Client: The target is the carrier domain-containing protein from Streptomyces sp. YIM 121038: MQGSATNEKEASTVSAADVEQSALKWLRAELDDQEISGSDNFLDIGGHSLTFSKLNVFLGDSFGISLDMKTTYDGTLAAALLAAQPITTEPTSK

The starting nanobody, numbered sequentially, is: EVQLVESGGGVVQPGGSLRLSCVASRIPFDDHNFAWYRQTPGNQRDWLATILDDGKTRYADSVKGRFTVSRDNAKNTVYLQMNSLRPEDTALYYCRDLNDGYWGQGTLVTVSS

Modelled complex:
Amino acid sequence: MQGSATNEKEASTVSAADVEQSALKWLRAELDDQEISGSDNFLDIGGHSLTFSKLNVFLGDSFGISLDMKTTYDGTLAAALLAAQPITTEPTSK
Amino acid sequence: EVQLVESGGGVVQPGGSLRLSCVASRIPFDDHNFAWYRQTPGNQRDWLATILDDGKTRYADSVKGRFTVSRDNAKNTVYLQMNSLRPEDTALYYCRDLNDGYWGQGTLVTVSS
């Protein structure tokens, strides 16, 4: 699935590799497992629905993206992160 | 105990500048991502800028070109340089540790003639 992020062509912009490194670092700390890599599956490393929700809060806050649960549960972390979609949020004030 | 302490807020005229600081204690600062937010009364906190552990940055469209986020790992400090300030930038400004979800207490910026 595509997910054309809003394009900001500036120096030192955040890349897909930066997203993956941040997510893996977060998961390693959360699950106390320093061997987690992008080739691992989320459920195989001990992830569950609360882990998924917390990870999405972190990714949303850090990068403005959200993981798809099916892609994350079915495949590798790297593939799920590449397939992540921009959060389309209405204005926070209502 | 974990703390994030913002400072540098104050009253400034439109077009002016301020630099905010956020000092972190008892956080693995070098390994964490940080962000700045602001909040006006009756509204949710708005994301402004993120700085990653390697120093790469993202900005909200509303502040891009006017605000610059930076970090000094030796001082466990994140900065927000705010230039060309406008009355609509008046808000409480918060920093946040994005990895662990901690918030600072906020520092007030008032942009007024």

Consultant: All structures and binding outcomes here are computed predictions, not assay results.

Client: What about binder swaps D53S, K56S, R58L and N99D? Asp53 and Lys56 form salt bridges with target Lys25 and Asp18. Arg58 meets target Val14, Ser62 and Phe63, and Asn99 meets target Phe58.

Consultant: The variant ranks far worse than the start, with no dependable binding position. Removing two charge pairs and arginine's hydrogen bonds to the target backbone is a plausible cause.

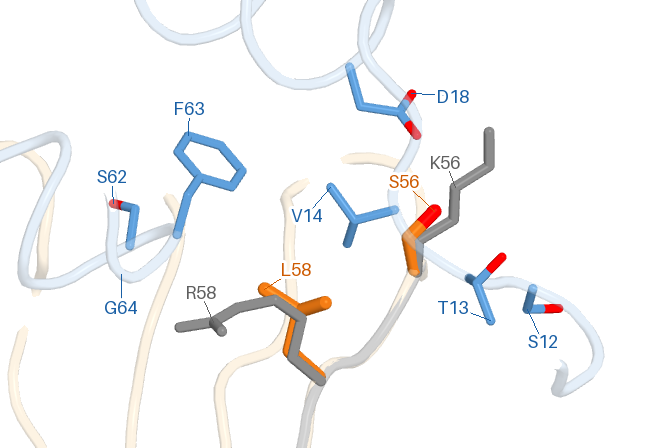
R58L and K56S on the earlier pose near target Val14, Asp18 and Phe63, with old side chains gray, new ones orange and target residues blue. Dashes in these pictures mark polar contacts in a single prediction; the text follows the consensus of the predictions, so the two can differ.

Client: And T50Q, K56T, R58T and N99E? Thr50 rests against target Ser62, and the others touch target Asp18, Phe63 and Phe58, respectively.

Consultant: A large predicted loss, with placement uncertain. Threonine is probably too short to replace either long, positive side chain.

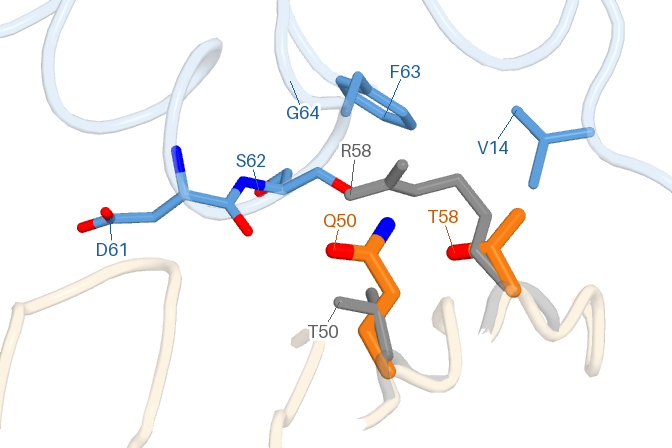
R58T and T50Q overlaid on the earlier pose, near target Val14, Ser62 and Phe63.

Client: How about D31N, L52M, K56E and R58I? Asp31 pairs with target Lys25 and Lys56 with target Asp18, while Leu52 and Arg58 cover target Val14 and Phe63.

Consultant: It comes out far behind in the prediction. Its contacts are unresolved, but Glu56 may repel target Asp18.

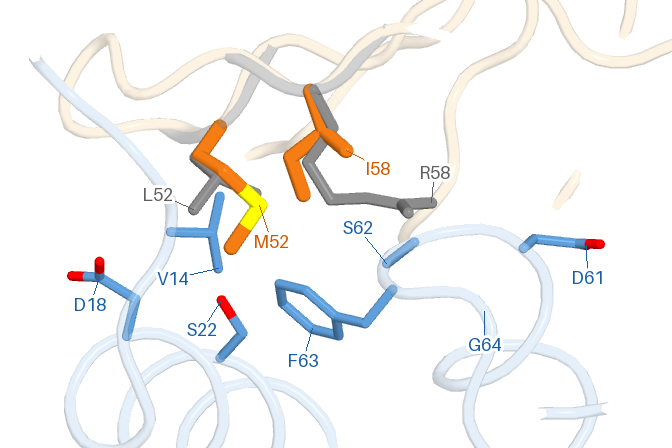
R58I and L52M on the earlier pose, beside target Val14 and Phe63.

Client: What do D54H, T57N, L98F and N99F do? Asp54 lies near target Asp18, Thr57 grazes target Ser12 to Val14, and Leu98 and Asn99 touch target Phe58.

Consultant: The modelled interface deteriorates sharply and loses definition. A ring at binder position 98 might crowd target Asp61 and Ser62, which leucine also touches.

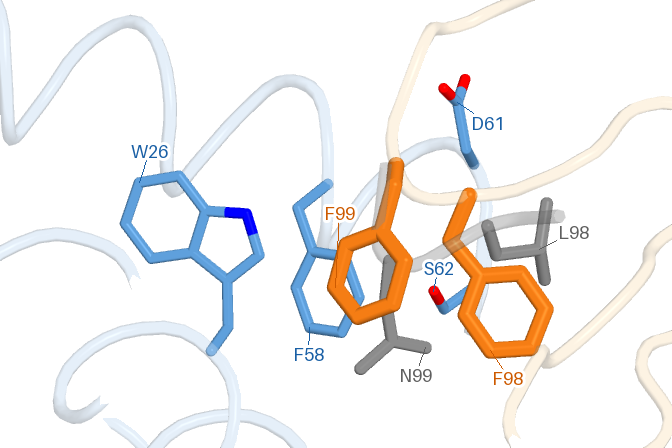
L98F and N99F near target Trp26, Phe58 and Ser62.

Client: And just G55N and R58I, in CDR2? Gly55 has no lasting contact, while Arg58 hydrogen-bonds to the backbone of target Ser62 and Phe63.

Consultant: That ranks worse, without a trustworthy pose. Isoleucine's side chain cannot donate those bonds, which may matter in this setting.

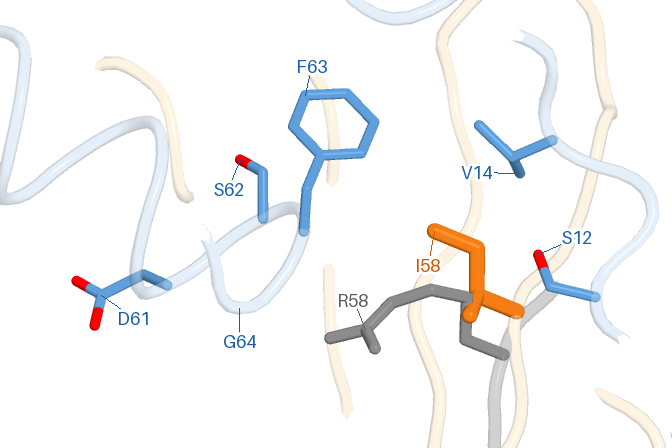
R58I near target Val14, Ser62 and Phe63.

Client: Suppose G55N comes with D54P, replacing the aspartate near target Asp18?

Consultant: This comes out ahead in the prediction and becomes the template for further swaps. Neither new residue holds the target steadily, but binder Asn33 gains a hydrogen bond to target Ser62. Relief of charge repulsion or a stiffer loop could explain the gain, though neither swap is tested alone.

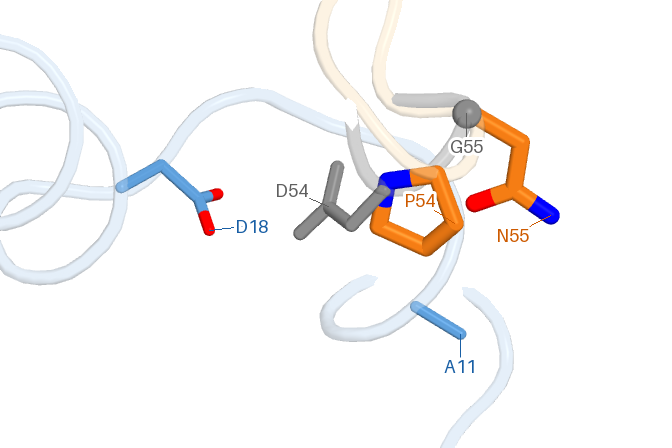
D54P and G55N near target Ala11 and Asp18.

Client: What about N33G, R58I, R96K and N99H? Asn33 and Arg58 bond to target Ser62, Arg96 pairs with target Asp61, and Asn99 contacts target Trp26 and Phe58.

Consultant: It ranks far worse than the template and cannot be placed reliably. Lost hydrogen bonds may contribute, and lysine keeps arginine's charge without its geometry.

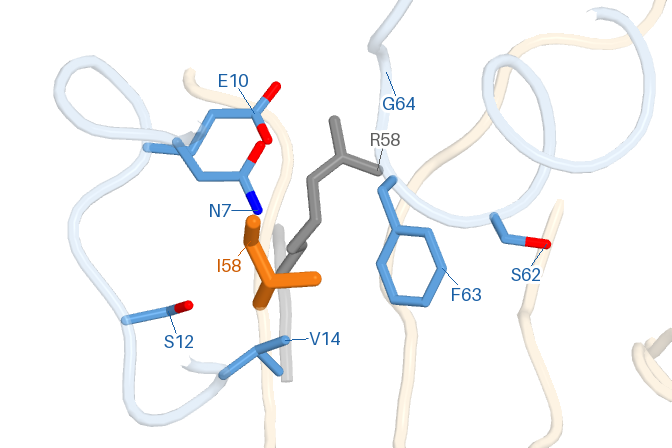
R58I among target Val14, Ser62 and Phe63.

Client: And T50I, L52F, T57S and L98V? Both threonines only brush the target. Leu52 lies against target Val14 and Phe63, and Leu98 against target Asp61 and Ser62.

Consultant: The predicted loss is large, and the pose doubtful. Both leucine replacements remain hydrophobic, so shape may matter as well.

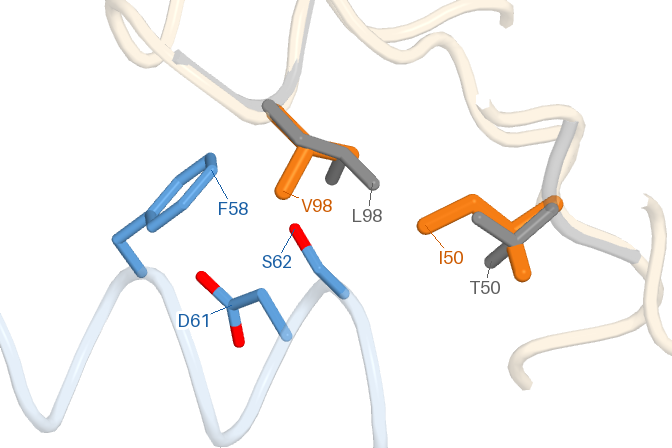
L98V and T50I on the earlier pose, near target Phe58, Asp61 and Ser62.

Client: How do F29L and N99F fare? Phe29 in CDR1 has no stable contact. Asn99 in CDR3 touches target Phe58 and bonds through its backbone to target Trp26.

Consultant: They fall far behind in the prediction. No dependable pose emerges, so the contacts offer no explanation.

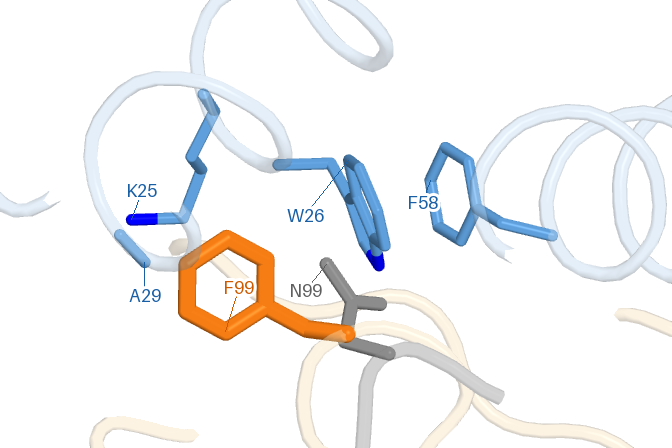
N99F near target Lys25, Trp26 and Phe58.

Client: What of N33D, T50S, R58G and L98N? All four original residues sit by target Ser62.

Consultant: The modelled interface deteriorates badly, leaving the orientation unclear. Glycine and asparagine probably sacrifice packing, and Asp33 brings negative charge toward target Asp61.

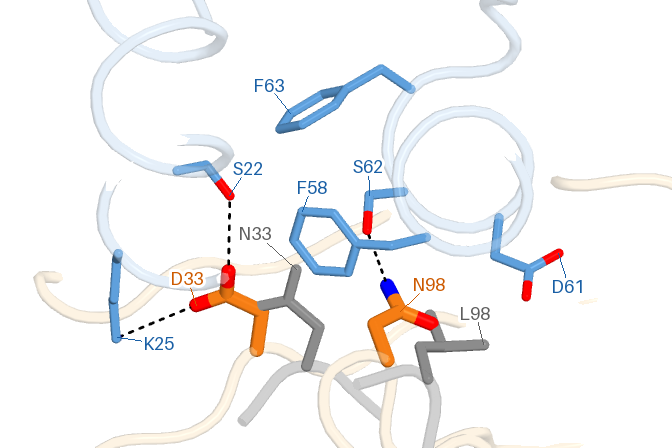
L98N and N33D near target Phe58, Asp61 and Ser62.

Client: And L52Y, K56V, R58S and N99T? Leu52 and Arg58 cover target Val14 and Phe63, Lys56 engages target Thr13 and Asp18, and Asn99 meets target Trp26 and Phe58.

Consultant: This ranks far worse, with no settled placement. Valine cannot keep the salt bridge, and tyrosine may fit leucine's space poorly.

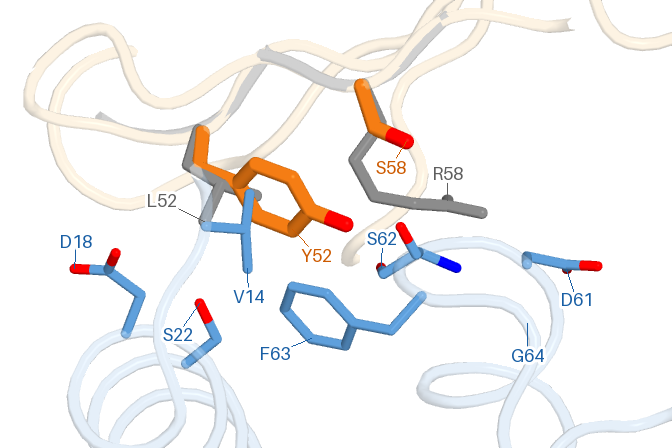
L52Y and R58S superimposed on the earlier pose, near target Val14, Asp18 and Phe63.

Client: What if F29L, R58I, N99F and G101Q come together? Phe29 and Gly101 lack steady contacts. Arg58 touches target Val14, Ser62 and Phe63, and Asn99 target Trp26 and Phe58.

Consultant: The modelled interface improves, and all four swaps enter the template. The binder shifts, setting Ile58 against target Val14 and Phe99 against target Lys25, Trp26 and Phe58, surfaces suited to nonpolar side chains. Binder framework residues Tyr37 and Trp47 gain hydrogen bonds to the backbone of target Asp61 and Ser62, respectively. Binder Asn33 releases target Ser62, and binder Leu98 leaves target Asp61.

F29L with N99F ranks far worse on the same template, so adding R58I and G101Q reverses the result. Since R58I also appears in losing variants, the swaps probably depend on one another, perhaps through the shift.

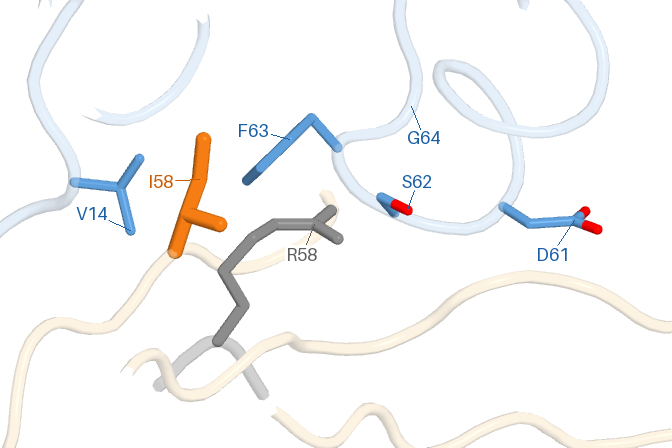
R58I beside target Val14 and Phe63.

Client: How about T50A, N55L, R96E and L98Q? Thr50 and Leu98 now contact target Ser62, Asn55 meets target Ala11 and Ser12, and Arg96 pairs with target Asp61.

Consultant: A heavy predicted loss follows, with contacts unresolved. Reversing the charge at binder position 96 likely turns attraction into repulsion.

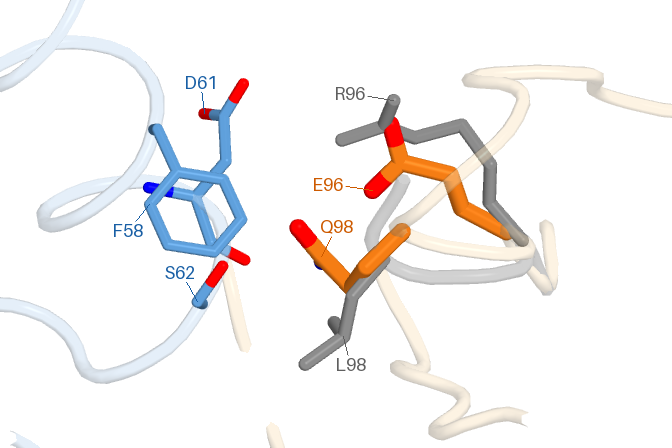
L98Q and R96E on the earlier pose, near target Asp61 and Ser62.

Client: And D31S, H32D and N33S in CDR1, with D53G in CDR2? None of these positions now touches the target consistently.

Consultant: The variant ranks better and becomes the template. The new residues make no steady contacts either, while binder Asn55 and Lys56 stop packing against target Ala11 and Val14, respectively. The contacts don't explain this gain, though altered loop shape might.

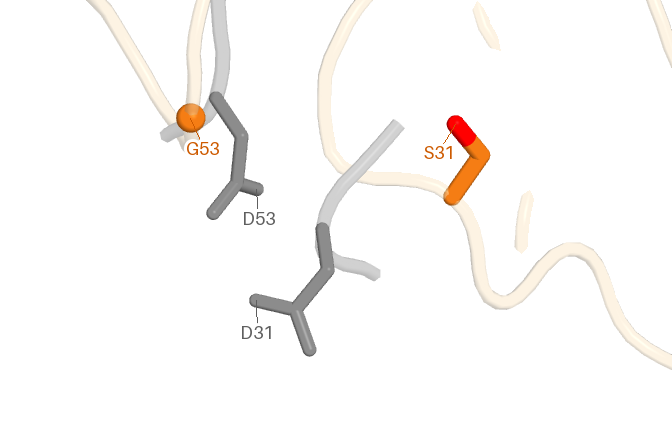
D31S and D53G, with no target residue close enough to draw.

Client: What about A35L, L52I, K56M and L98A? Ala35 skims target Asp61, Leu52 touches target Val14, Asp18 and Phe63, Lys56 pairs with target Asp18, and Leu98 meets target Ser62.

Consultant: It lands far behind in the prediction, without a clear pose. Methionine lacks lysine's charge, and the other swaps may disturb a close fit.

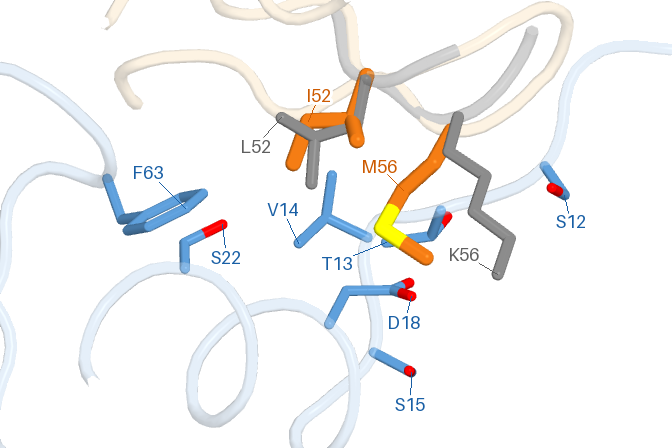
L52I and K56M on the earlier pose, near target Val14, Asp18 and Phe63.

Client: And N55Y, K56Y, L98H and F99A? Asn55 bonds to target Glu10 and Ser12, Lys56 and Leu98 meet target Asp18 and Ser62, and Phe99 spans target Ser22, Lys25, Trp26 and Phe58.

Consultant: The modelled interface deteriorates greatly, and placement is unreliable. Losing both the ring's broad packing and the salt bridge is a likely reason.

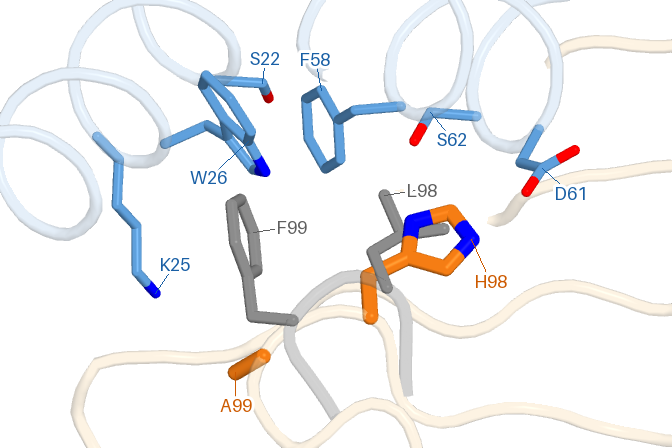
L98H and F99A overlaid on the earlier pose, near target Trp26, Phe58 and Ser62.

Client: How do T50D, L52A, T57L and R96F compare? Thr50 bonds to target Ser62, Leu52 covers target Val14 and Phe63, Thr57 pairs backbones with target Ser12 and Val14, and Arg96 bridges to target Asp61.

Consultant: They rank far worse, with no firm orientation. Removing a positive charge while adding a negative one near target Asp61 probably hurts, as may shrinking binder Leu52.

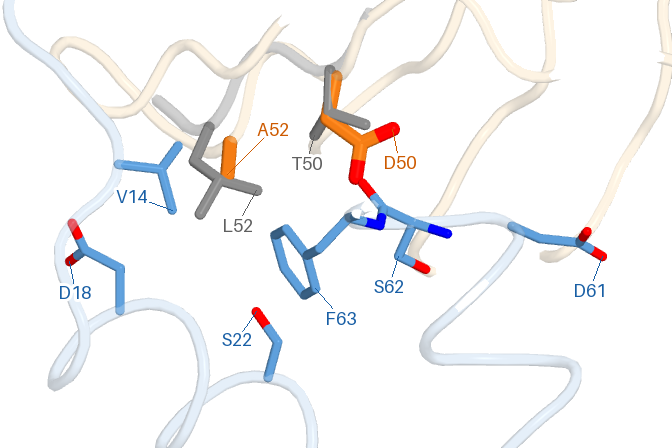
T50D and L52A on the earlier pose, near target Val14, Asp61 and Phe63.

Client: What about T50W, N55L, K56G and I58V? In order, the original residues contact target Ser62, Glu10 and Ser12, Asp18, and Val14.

Consultant: That brings a large predicted loss and an uncertain pose. Tryptophan may be too bulky, and glycine gives up the salt bridge.

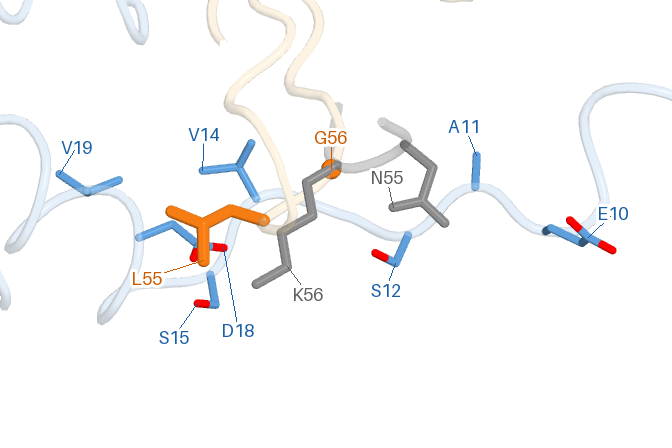
N55L and K56G on the earlier pose, near target Glu10, Ser12 and Asp18.

Client: And A35D with N55D? Ala35 lightly touches target Asp61, and Asn55 bonds to the backbone of target Glu10 and Ser12.

Consultant: The pair comes out far behind in the prediction, with contacts undetermined. Both add negative charge near acidic target residues, so repulsion is plausible.

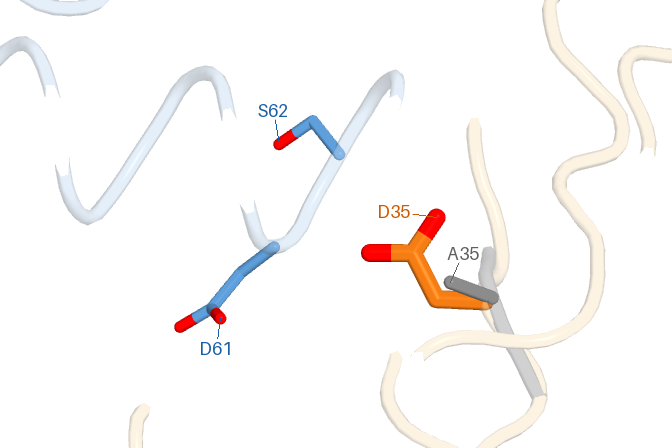
A35D on the earlier pose, beside target Asp61 and Ser62.

Client: Which design is best overall?

Consultant: The template carrying F29L, D31S, H32D, N33S, D53G, D54P, G55N, R58I, N99F and G101Q ranks far better than the start, with a confidently predicted interface: EVQLVESGGGVVQPGGSLRLSCVASRIPLDSDSFAWYRQTPGNQRDWLATILGPNKTIYADSVKGRFTVSRDNAKNTVYLQMNSLRPEDTALYYCRDLFDQYWGQGTLVTVSS

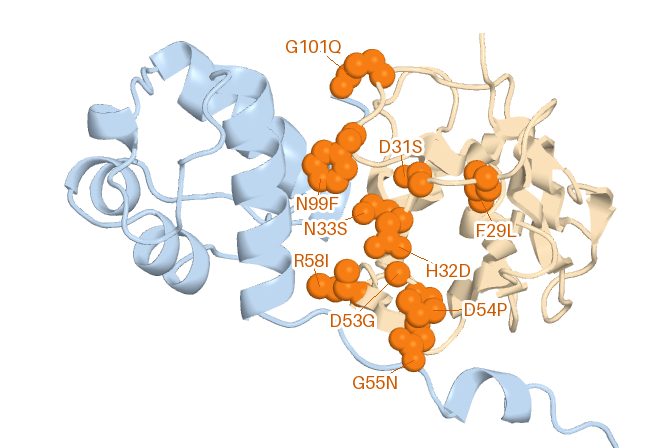
The whole final complex, with target pale blue, binder pale orange and side chains differing from the start as orange spheres.

Client: What does this target want from a binder?

Consultant: The predictions favor positive side chains at binder positions 56 and 96, with lysine facing target Asp18 and arginine facing target Asp61. They also favor well-fitted nonpolar residues: Leu52 and Ile58 over target Val14, Leu98 against target Ser62, and aromatic Phe99 against target Trp26 and Phe58. Ile58 and Phe99 are supported only together, alongside F29L and G101Q.

Hydrogen bonds to the target backbone complete the modelled interface. Binder Tyr37, Trp47 and the small, polar Thr50 hold target Asp61 and Ser62, while binder Asn55 and Thr57 line the target loop from Glu10 to Val14, largely backbone to backbone.

Because every variant combines swaps, single-position preferences remain inferences. Still, the predictions argue against placing acids near target Glu10, Asp18 or Asp61, removing either salt bridge, or reshaping the binder's leucines at 52 and 98.